Side-chain swaps in a minibinder against an Eikenella DUF5376 family protein

The target, a DUF5376 family protein from Eikenella, had the sequence: MKLIYAYWFNPGYNQHEPICLSYEANERNLPSEPDHTTDFEEERILAALLGNSDSLYSAPFAKDKLNNPSVKRQLISTEGWDAEIVGDEVQMRFAFASEDPEDEDYQPILFLPRKEVAYAMEKWLAFLQRDIDPNYSEIIDTKEAYR

The starting design, an 85-residue minibinder, had the sequence: MSNVEKLREKIREAARRGIDITVSPLPWLGRPSDLEKAAKSIVKYFDKIVERGLEFIRRYGSPDSAAIMEIAGLRIRIKLRERRR

In silico complex, binder last:
């Protein structure tokens, strides 16, 4: 998976702040993102998880648990996502979705490779600690987690 | 009443309770192509969004912290207002 870490001017707050984008979605210039009922691509879901982990209290906790091989099961939920470490995976569901398949608000459990989430989260935490620079960006290739 | 107007009304009600809510587009998408549909999604979950945001601020943040979530191509920022006198 490839992510873009960058800074964006938030007009609601009248200042620049960090953002995490899916590389593929950015290259495709997709206008709606993500429609939680129809778009379950791993890269966009990972970007959403990181975008919700922009506080200094959620990212360090998640990074520490993801990198601890003794941790086999751990909630790492964010404001928008229920997320759980389960073995070698991170299992995710949109926080405002139904678990009942008969419900119109139903969304399936989504799966991300734990090692790639750990790599992306570690780089995200480092990015969050930088001084804001609107001209700076990074491309993160999560396949580097397997080197 | 449109879902955009319903959302504005809910944001105003939250503001009277000391809860500041900002809704902005995601940068890489620009504006949602169907703002009315996006607003409908946020209105549908509004009470749960606020409750979960406040829970995260209470458990993991400080009174000056914000909770942020992304729904239907929009970024929602929730913050508790400080009293001013």
């Amino acid at each position: 998976m490839k992510l873009i870490y960058a800074y964006w001017f938030n007009p609601g707050y009248n200042q620049h702040e960090p953002i995490c984008l899916s590389y593929e979605a950015n290259e495709r210039n997709l206008p709606s993102e993500p429609d939680h009922t129809t778009d379950f691509e791993e890269e966009r879901i990972l970007a959403a998880l990181l975008g919700n982990s922009d506080s200094l209290y959620s990212a360090p906790f998640a990074k520490d648990k993801l990198n601890n091989p003794s941790v086999k099961r751990q909630l790492i939920s964010t404001e928008g996502w229920d997320a759980e470490i389960v073995g070698d995976e991170v299992q995710m569901r949109f926080a405002f979705a139904s678990e009942d398949p008969e419900d119109e608000d139903y969304q399936p459990i989504l799966f991300l490779p734990r090692k790639e989430v750990a790599y992306a989260m570690e780089k995200w935490l480092a990015f969050l600690q930088r001084d804001i620079d609107p001209n700076y960006s990074e491309i993160i290739d999560t396949k580097e987690a397997y080197r | 009443m449109s879902n955009v107007e319903k959302l504005r009304e809910k944001i105003r009600e939250a503001a009277r309770r000391g809860i500041d809510i900002t809704v902005s587009p995601l940068p890489w998408l620009g504006r949602p192509s169907d703002l009315e549909k996006a607003a409908k999604s946020i209105v549908k979950y509004f009470d749960k969004i606020v409750e979960r945001g406040l829970e995260f601020i209470r458990r993991y943040g400080s009174p000056d912290s914000a909770a942020i979530m992304e729904i239907a191509g929009l970024r929602i920022r929730i913050k508790l207002r400080e009293r001013r006198r």

The site included a target loop spanning S77 to G80, followed by W81 and D82, and a hydrophobic stretch of F94, A95 and F96. The binder's second helix and second strand lay across this surface. Around it were the target's acidic loop residues, including E33, D103 and D105, and a patch containing W8, Y13, I19 and L21. All structures and binding effects described here came from computational prediction, and experiments might show something different. Each candidate carried one swap in the binder and was compared with the baseline, the best design up to that point.

The first candidate, W28→K, performed on a par with the baseline in silico. In its binder loop, the tryptophan had rested against target L21, whereas the lysine only grazed target W8. That hydrophobic contact therefore seemed to contribute little, and the starting design remained the baseline.

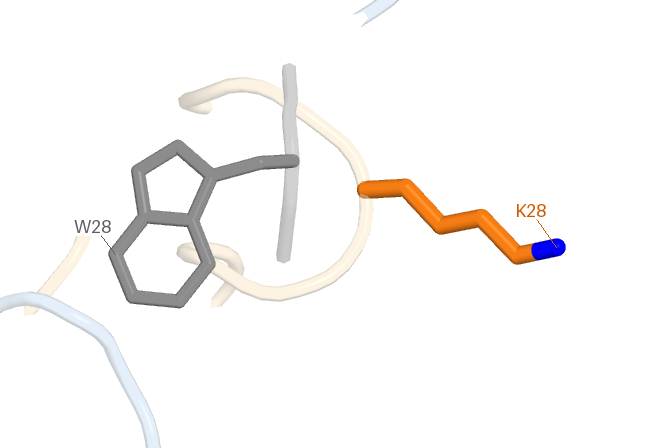
W28→K is shown with the old binder laid onto the new pose, the old side chain gray and the new one orange; target residues, blue in other close-ups, are too distant to be drawn. The close-ups each come from a single predicted structure, whose polar contacts are dashed; the text follows the consensus of the predictions, so the two can differ.

A72→G, in the loop after the binder's second strand, outperformed the baseline in silico. Alanine had only brushed target E33, but the glycine and its neighbor G73 both hydrogen-bonded to it through their backbones. Binder K48 also gained a hydrogen bond to the backbone of target A95, while binder W28 left target L21. Glycine can adopt backbone angles that other residues cannot, which may have let the loop settle against E33. The swap was carried forward.

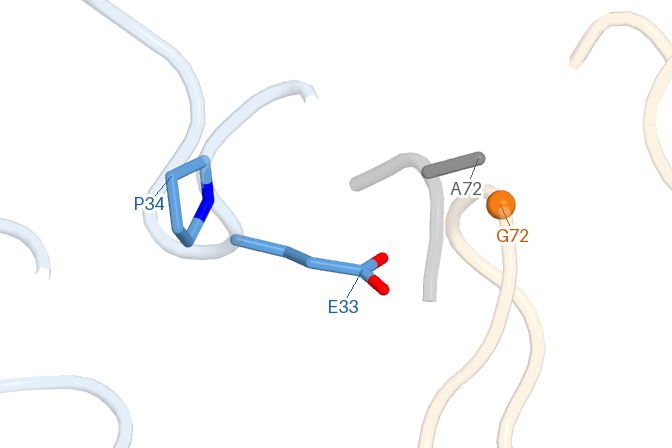
A72→G is shown with target E33 and P34.

With K44→M in the second helix, the candidate underperformed in silico. The lysine had formed salt bridges with target D103 and D105, and the uncharged methionine found no stable partner. Binder K48 also lost its bond to target A95. New packing by binder L26 and W28 did not compensate, suggesting that positive charge was useful beside this acidic loop.

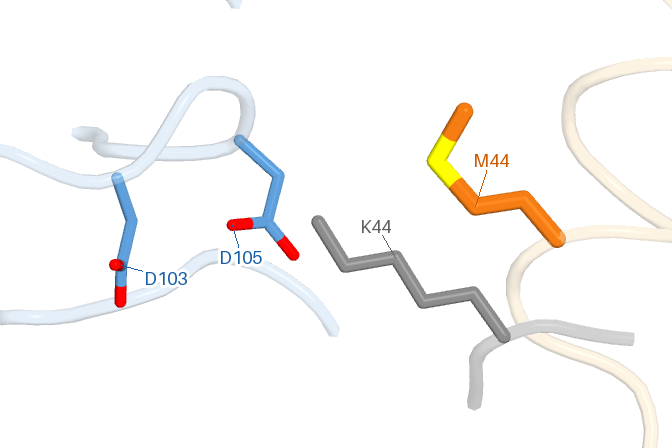
K44→M is shown with target D103 and D105.

W28→L left in silico performance essentially unchanged. In this baseline the tryptophan lay against target W8, while the smaller leucine made no lasting contact with the target. As with lysine, removing the ring appeared to cost little, but it brought no gain and W28 stayed.

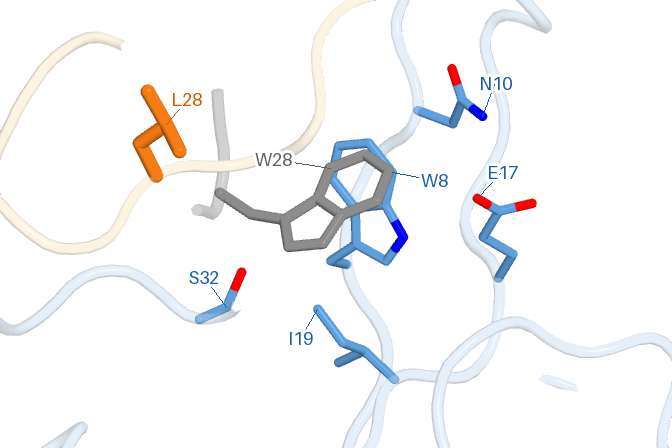
W28→L appears among target W8, N10, E17, I19 and S32.

The candidate bearing R52→F, in the second helix, underperformed by a wide margin in silico. The arginine had hydrogen-bonded to the backbone of target T78, E79 and W81, formed a salt bridge with D82, and lain along E79, A95 and F96. With phenylalanine, the binder could not be placed reliably on the target. An aromatic ring supplies neither charge nor hydrogen-bond donors, which probably explained the loss.

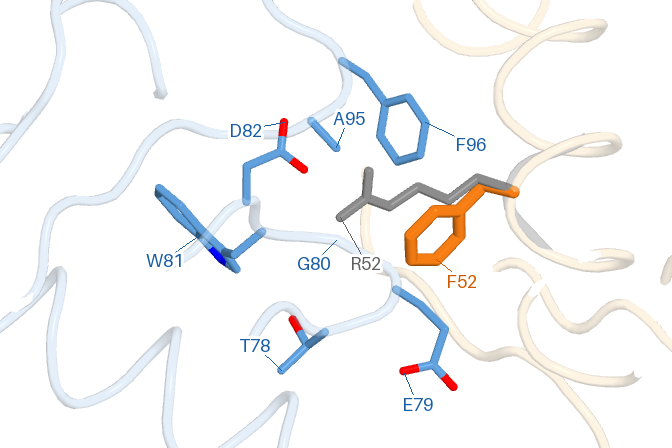
R52→F is laid onto the earlier pose, with target T78 to D82, A95 and F96.

R52→E also underperformed severely in silico, again without a trustworthy model of the complex. In the arginine's place, glutamate would bring negative charge toward target D82 and could not donate hydrogen bonds to the nearby backbone carbonyls. Taken together, the two swaps suggested that neither bulk nor polarity alone could replace the guanidinium group.

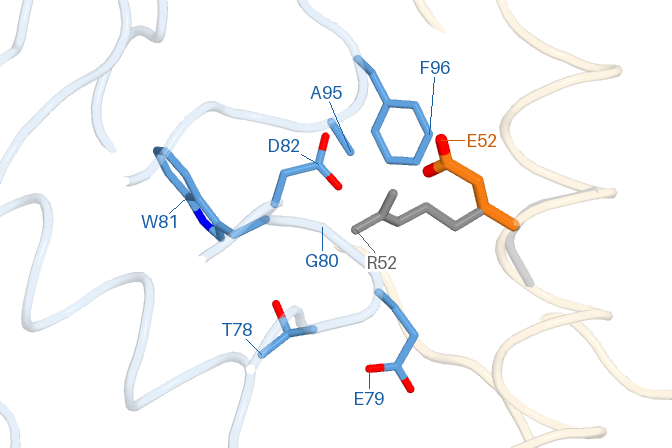
R52→E is laid onto the earlier pose, with target T78 to D82, A95 and F96.

In silico, L29→Y roughly matched the baseline. This binder loop leucine had only skimmed target L30, P31 and S32, and the tyrosine merely skimmed P31. The position seemed too peripheral for a larger side chain to find useful packing, and the swap was not kept.

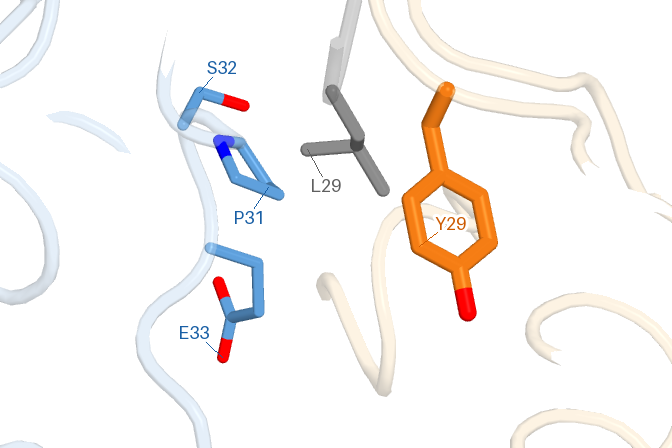
L29→Y is shown beside target P31, S32 and E33.

G72→N underperformed the baseline in silico. The asparagine hydrogen-bonded to target H36, but the backbone bonds from binder positions 72 and 73 to target E33 disappeared. Binder E70 also came close to the like charge of E33, although binder Y60 gained contact with target Y57. Since glycine had fared better than both alanine and asparagine, the loop probably fitted best without a side chain here.

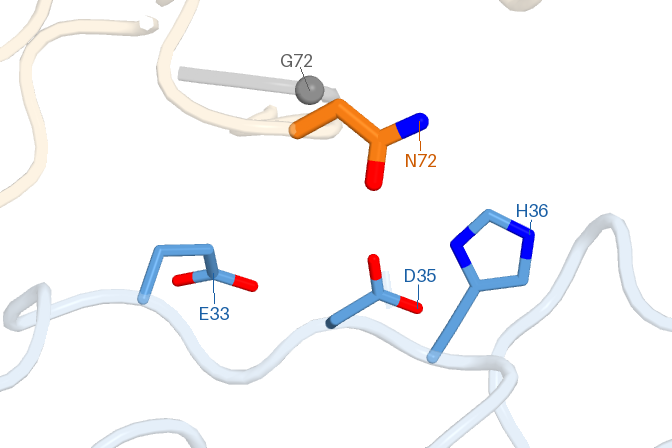
G72→N is shown with target E33, D35 and H36.

The swap I71→T, in the second strand, produced a candidate that greatly underperformed in silico. Isoleucine had nestled against both F94 and F96 of the target, whereas threonine reached only F94. The binder lost the bonds from K48 to target A95 and from G72 and G73 to target E33, while gaining contacts with target Y13 and N52. A smaller side chain carrying a hydroxyl was probably a poor match for this aromatic surface.

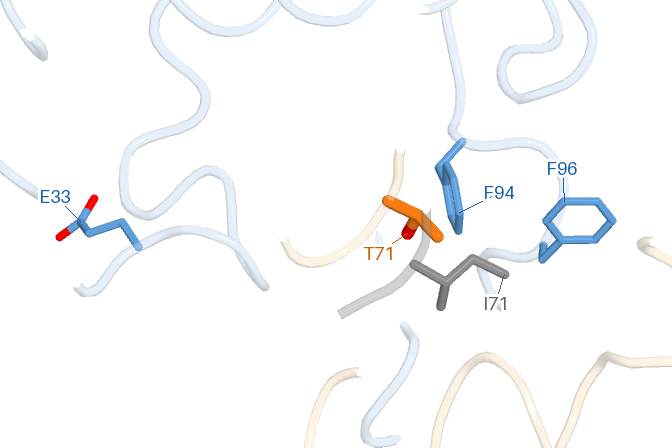
I71→T is shown with target E33, F94 and F96.

F56→L, in the second helix, underperformed heavily in silico. The phenylalanine ring had covered target S77, T78 and E79, and with leucine no dependable binding arrangement emerged. Because leucine is also hydrophobic, the result suggested that this loop required the breadth or flatness of the ring as well.

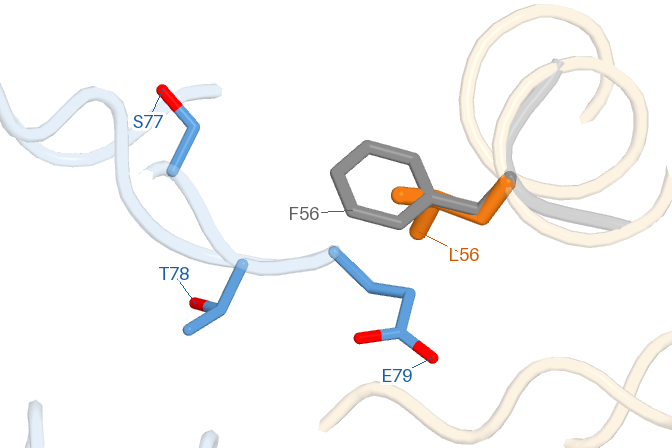
F56→L is laid onto the earlier pose, beside target S77, T78 and E79.

The I68→F candidate came out about level with the baseline in silico. On the second strand, isoleucine had scarcely reached target E79. The phenylalanine made a backbone hydrogen bond to it and leaned against target Y13, while binder A67 met target E79 and binder R75 formed a salt bridge with target D54. These added contacts did not explain the unchanged result, and I68 was retained.

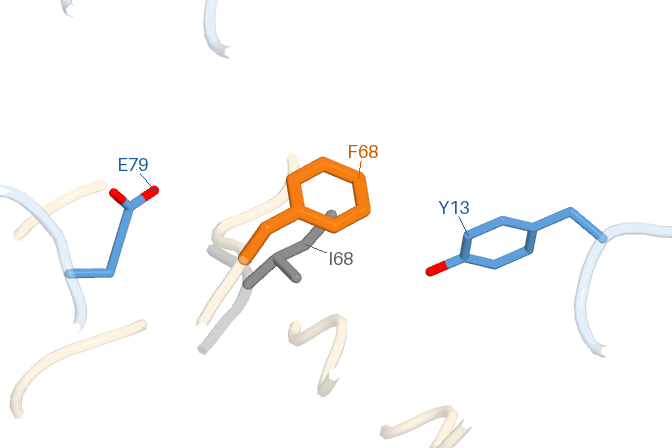
I68→F is shown with target Y13 and E79.

E70→L, on the same strand, made no appreciable difference in silico. Glutamate had made only glancing contact with target E33 and F94. Leucine settled against target G51, but the backbone bonds from binder G72 and G73 to E33 were lost. Gain and loss may have canceled, and the baseline stood.

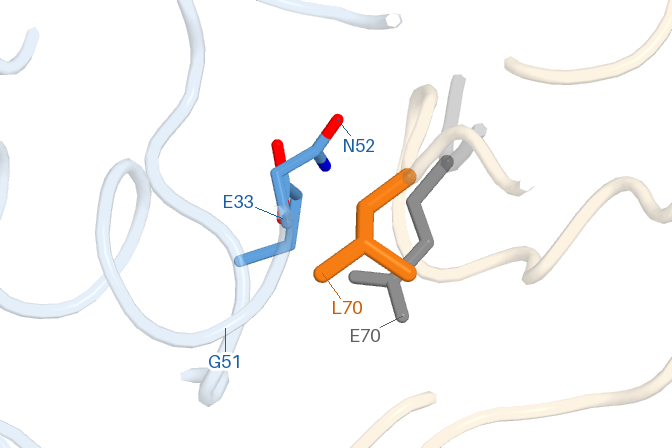
E70→L is shown with target E33, G51 and N52.

With I49→F in the second helix, the design underperformed sharply in silico. Both side chains contacted target F96, but with phenylalanine present, binder I71 no longer did. Binder K44 also lost its salt bridge to target D103, and K48 its bond to target A95. The larger ring probably crowded a surface that several binder residues shared.

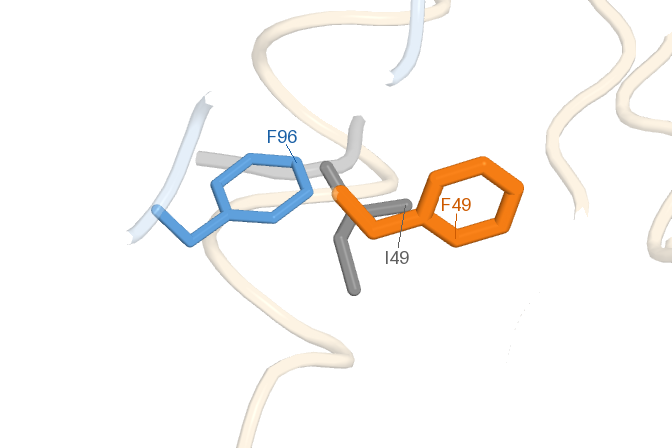
I49→F is shown against target F96.

I49→V underperformed in silico too, though less severely. Valine kept the contact with target F96, and the binder gained others with target N10, Y13 and L21, but the salt bridge from K44 to target D103 was again lost. Being a carbon smaller, valine may have filled the space less snugly, leaving isoleucine the best fit of the three.

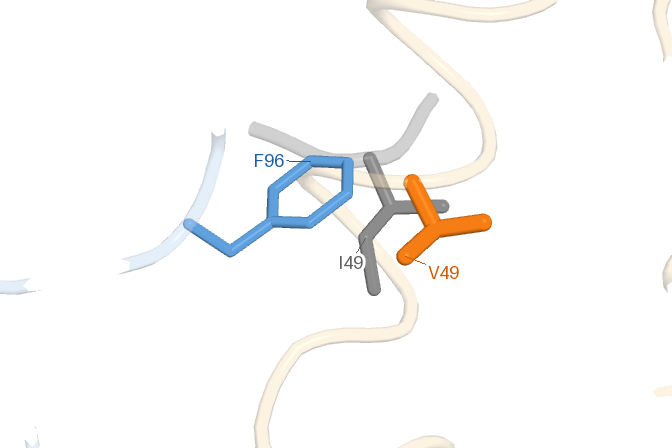
I49→V is shown against target F96.

The candidate with F56→E greatly underperformed the baseline in silico. Its placement on the target was too uncertain for new contacts to be assigned. Glutamate removed the ring that had covered target S77 to E79 and would have put negative charge near E79, and either change could have contributed.

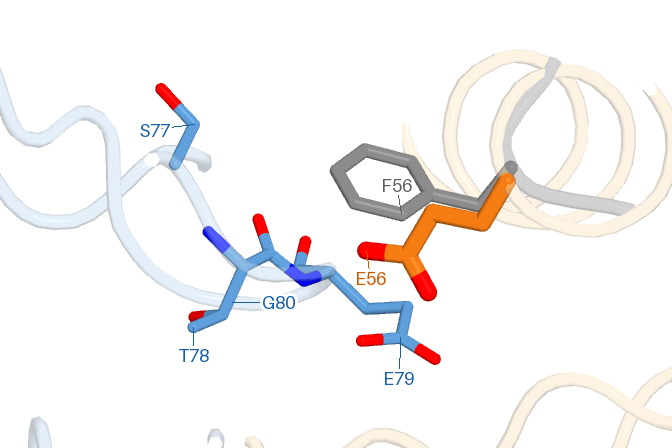
F56→E is laid onto the earlier pose, beside target S77, T78, E79 and G80.

F56→H likewise underperformed by a large margin in silico and gave no reliable complex. Histidine retains a flat ring, but one that is smaller and more polar. Aromatic character alone was apparently insufficient to reproduce the fit of phenylalanine over target S77, T78 and E79.

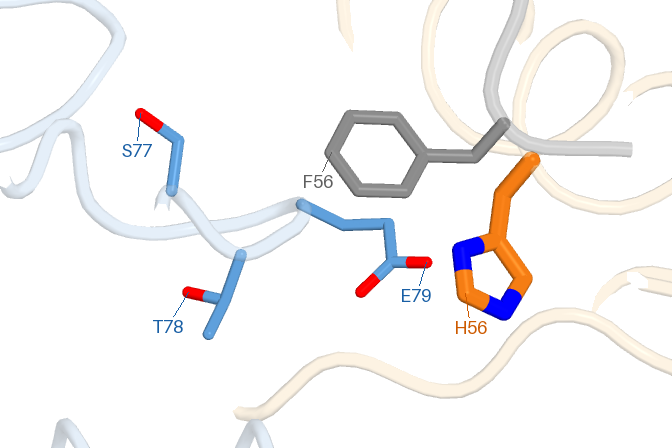
F56→H is shown with target S77, T78 and E79.

The binder swap L29→N neither outperformed nor underperformed the baseline in silico. Like leucine, asparagine stayed at the fringe of target L30 and P31, and binder W28 regained contact with target L21. Aliphatic, aromatic and polar residues had thus fared alike, as expected for a position at the rim, and leucine was kept.

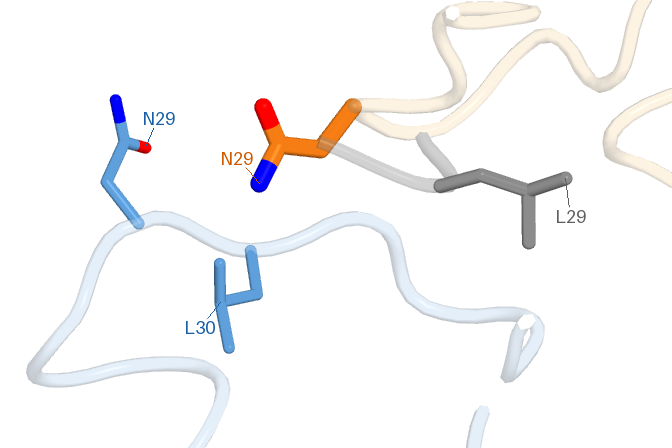
Binder L29→N is shown with the old binder laid onto the new pose, beside the target's own N29 and L30.

In silico, F56→A underperformed substantially. Of the target loop that phenylalanine had covered, alanine reached only E79, and the binder shifted. It gained contacts with target W8, N10 and Y13, but lost the hydrogen bonds from its K48, R52 and G72 to target A95, W81 and E33, respectively. The ring therefore seemed to help hold the whole binder in position, consistent with the other swaps here.

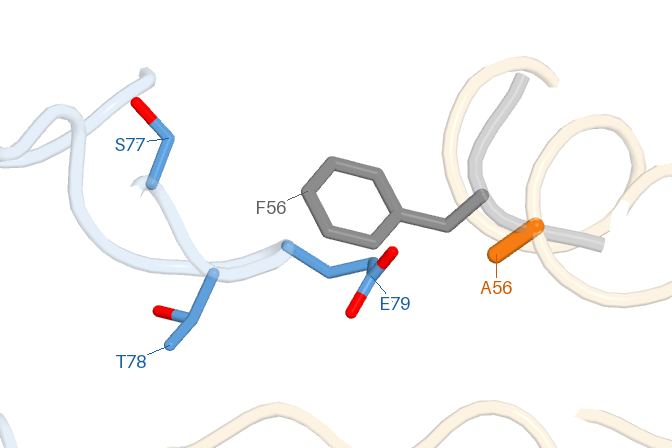
F56→A is shown with target S77, T78 and E79.

The E70→N candidate outperformed the baseline in silico and replaced it. Where glutamate had hardly engaged the target, asparagine rested against target N52 and hydrogen-bonded to it through the backbone. Binder T22 and W28 gained packing against target Y13 and L21, and binder S24 a hydrogen bond to target N10. Removing a negative charge near target E33 may have helped, but leucine had done that without benefit. The advantage of asparagine probably lay in engaging N52 while preserving the glycine loop's bonds to E33.

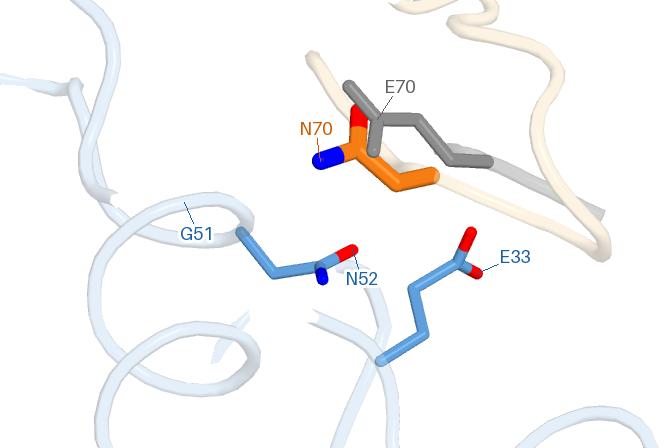
E70→N is shown with target E33, G51 and N52.

The best design overall combined A72→G and E70→N. It far outperformed the starting design in silico, and its interface was predicted with confidence.

Its sequence was: MSNVEKLREKIREAARRGIDITVSPLPWLGRPSDLEKAAKSIVKYFDKIVERGLEFIRRYGSPDSAAIMNIGGLRIRIKLRERRR

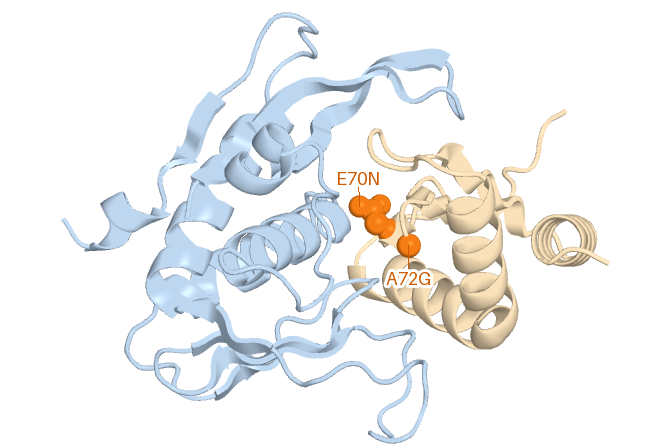
The final complex is shown with the target pale blue, the binder pale orange and the side chains that differ from the start as orange spheres.

Against this target, the predictions favored an interface carried by binder positions 49, 52, 56 and 71. Position 52 called for arginine, which could bond to the backbone of target T78, E79 and W81 while pairing with D82. Position 56 called for the broad, nonpolar ring of phenylalanine over target S77 to E79. Isoleucine was preferred at 49 and 71, where it fitted around target F96, and lysine at 44, facing the acidic loop that contains target D105. Binder Y45, K48 and M69 also contacted F96 in the model, but their importance was not tested.

The predicted gains came from beside this core, with glycine at binder position 72, whose backbone met target E33, and a neutral amide at 70 against target N52. The swaps tried at binder positions 28, 29 and 68 made little difference. The predictions argued against removing the positive charge at 44 or 52, replacing the ring at 56, enlarging or shrinking the side chain at 49, placing a small polar residue at 71, or adding a side chain at 72. Extra contacts at the rim did not make up for such changes in predicted binding.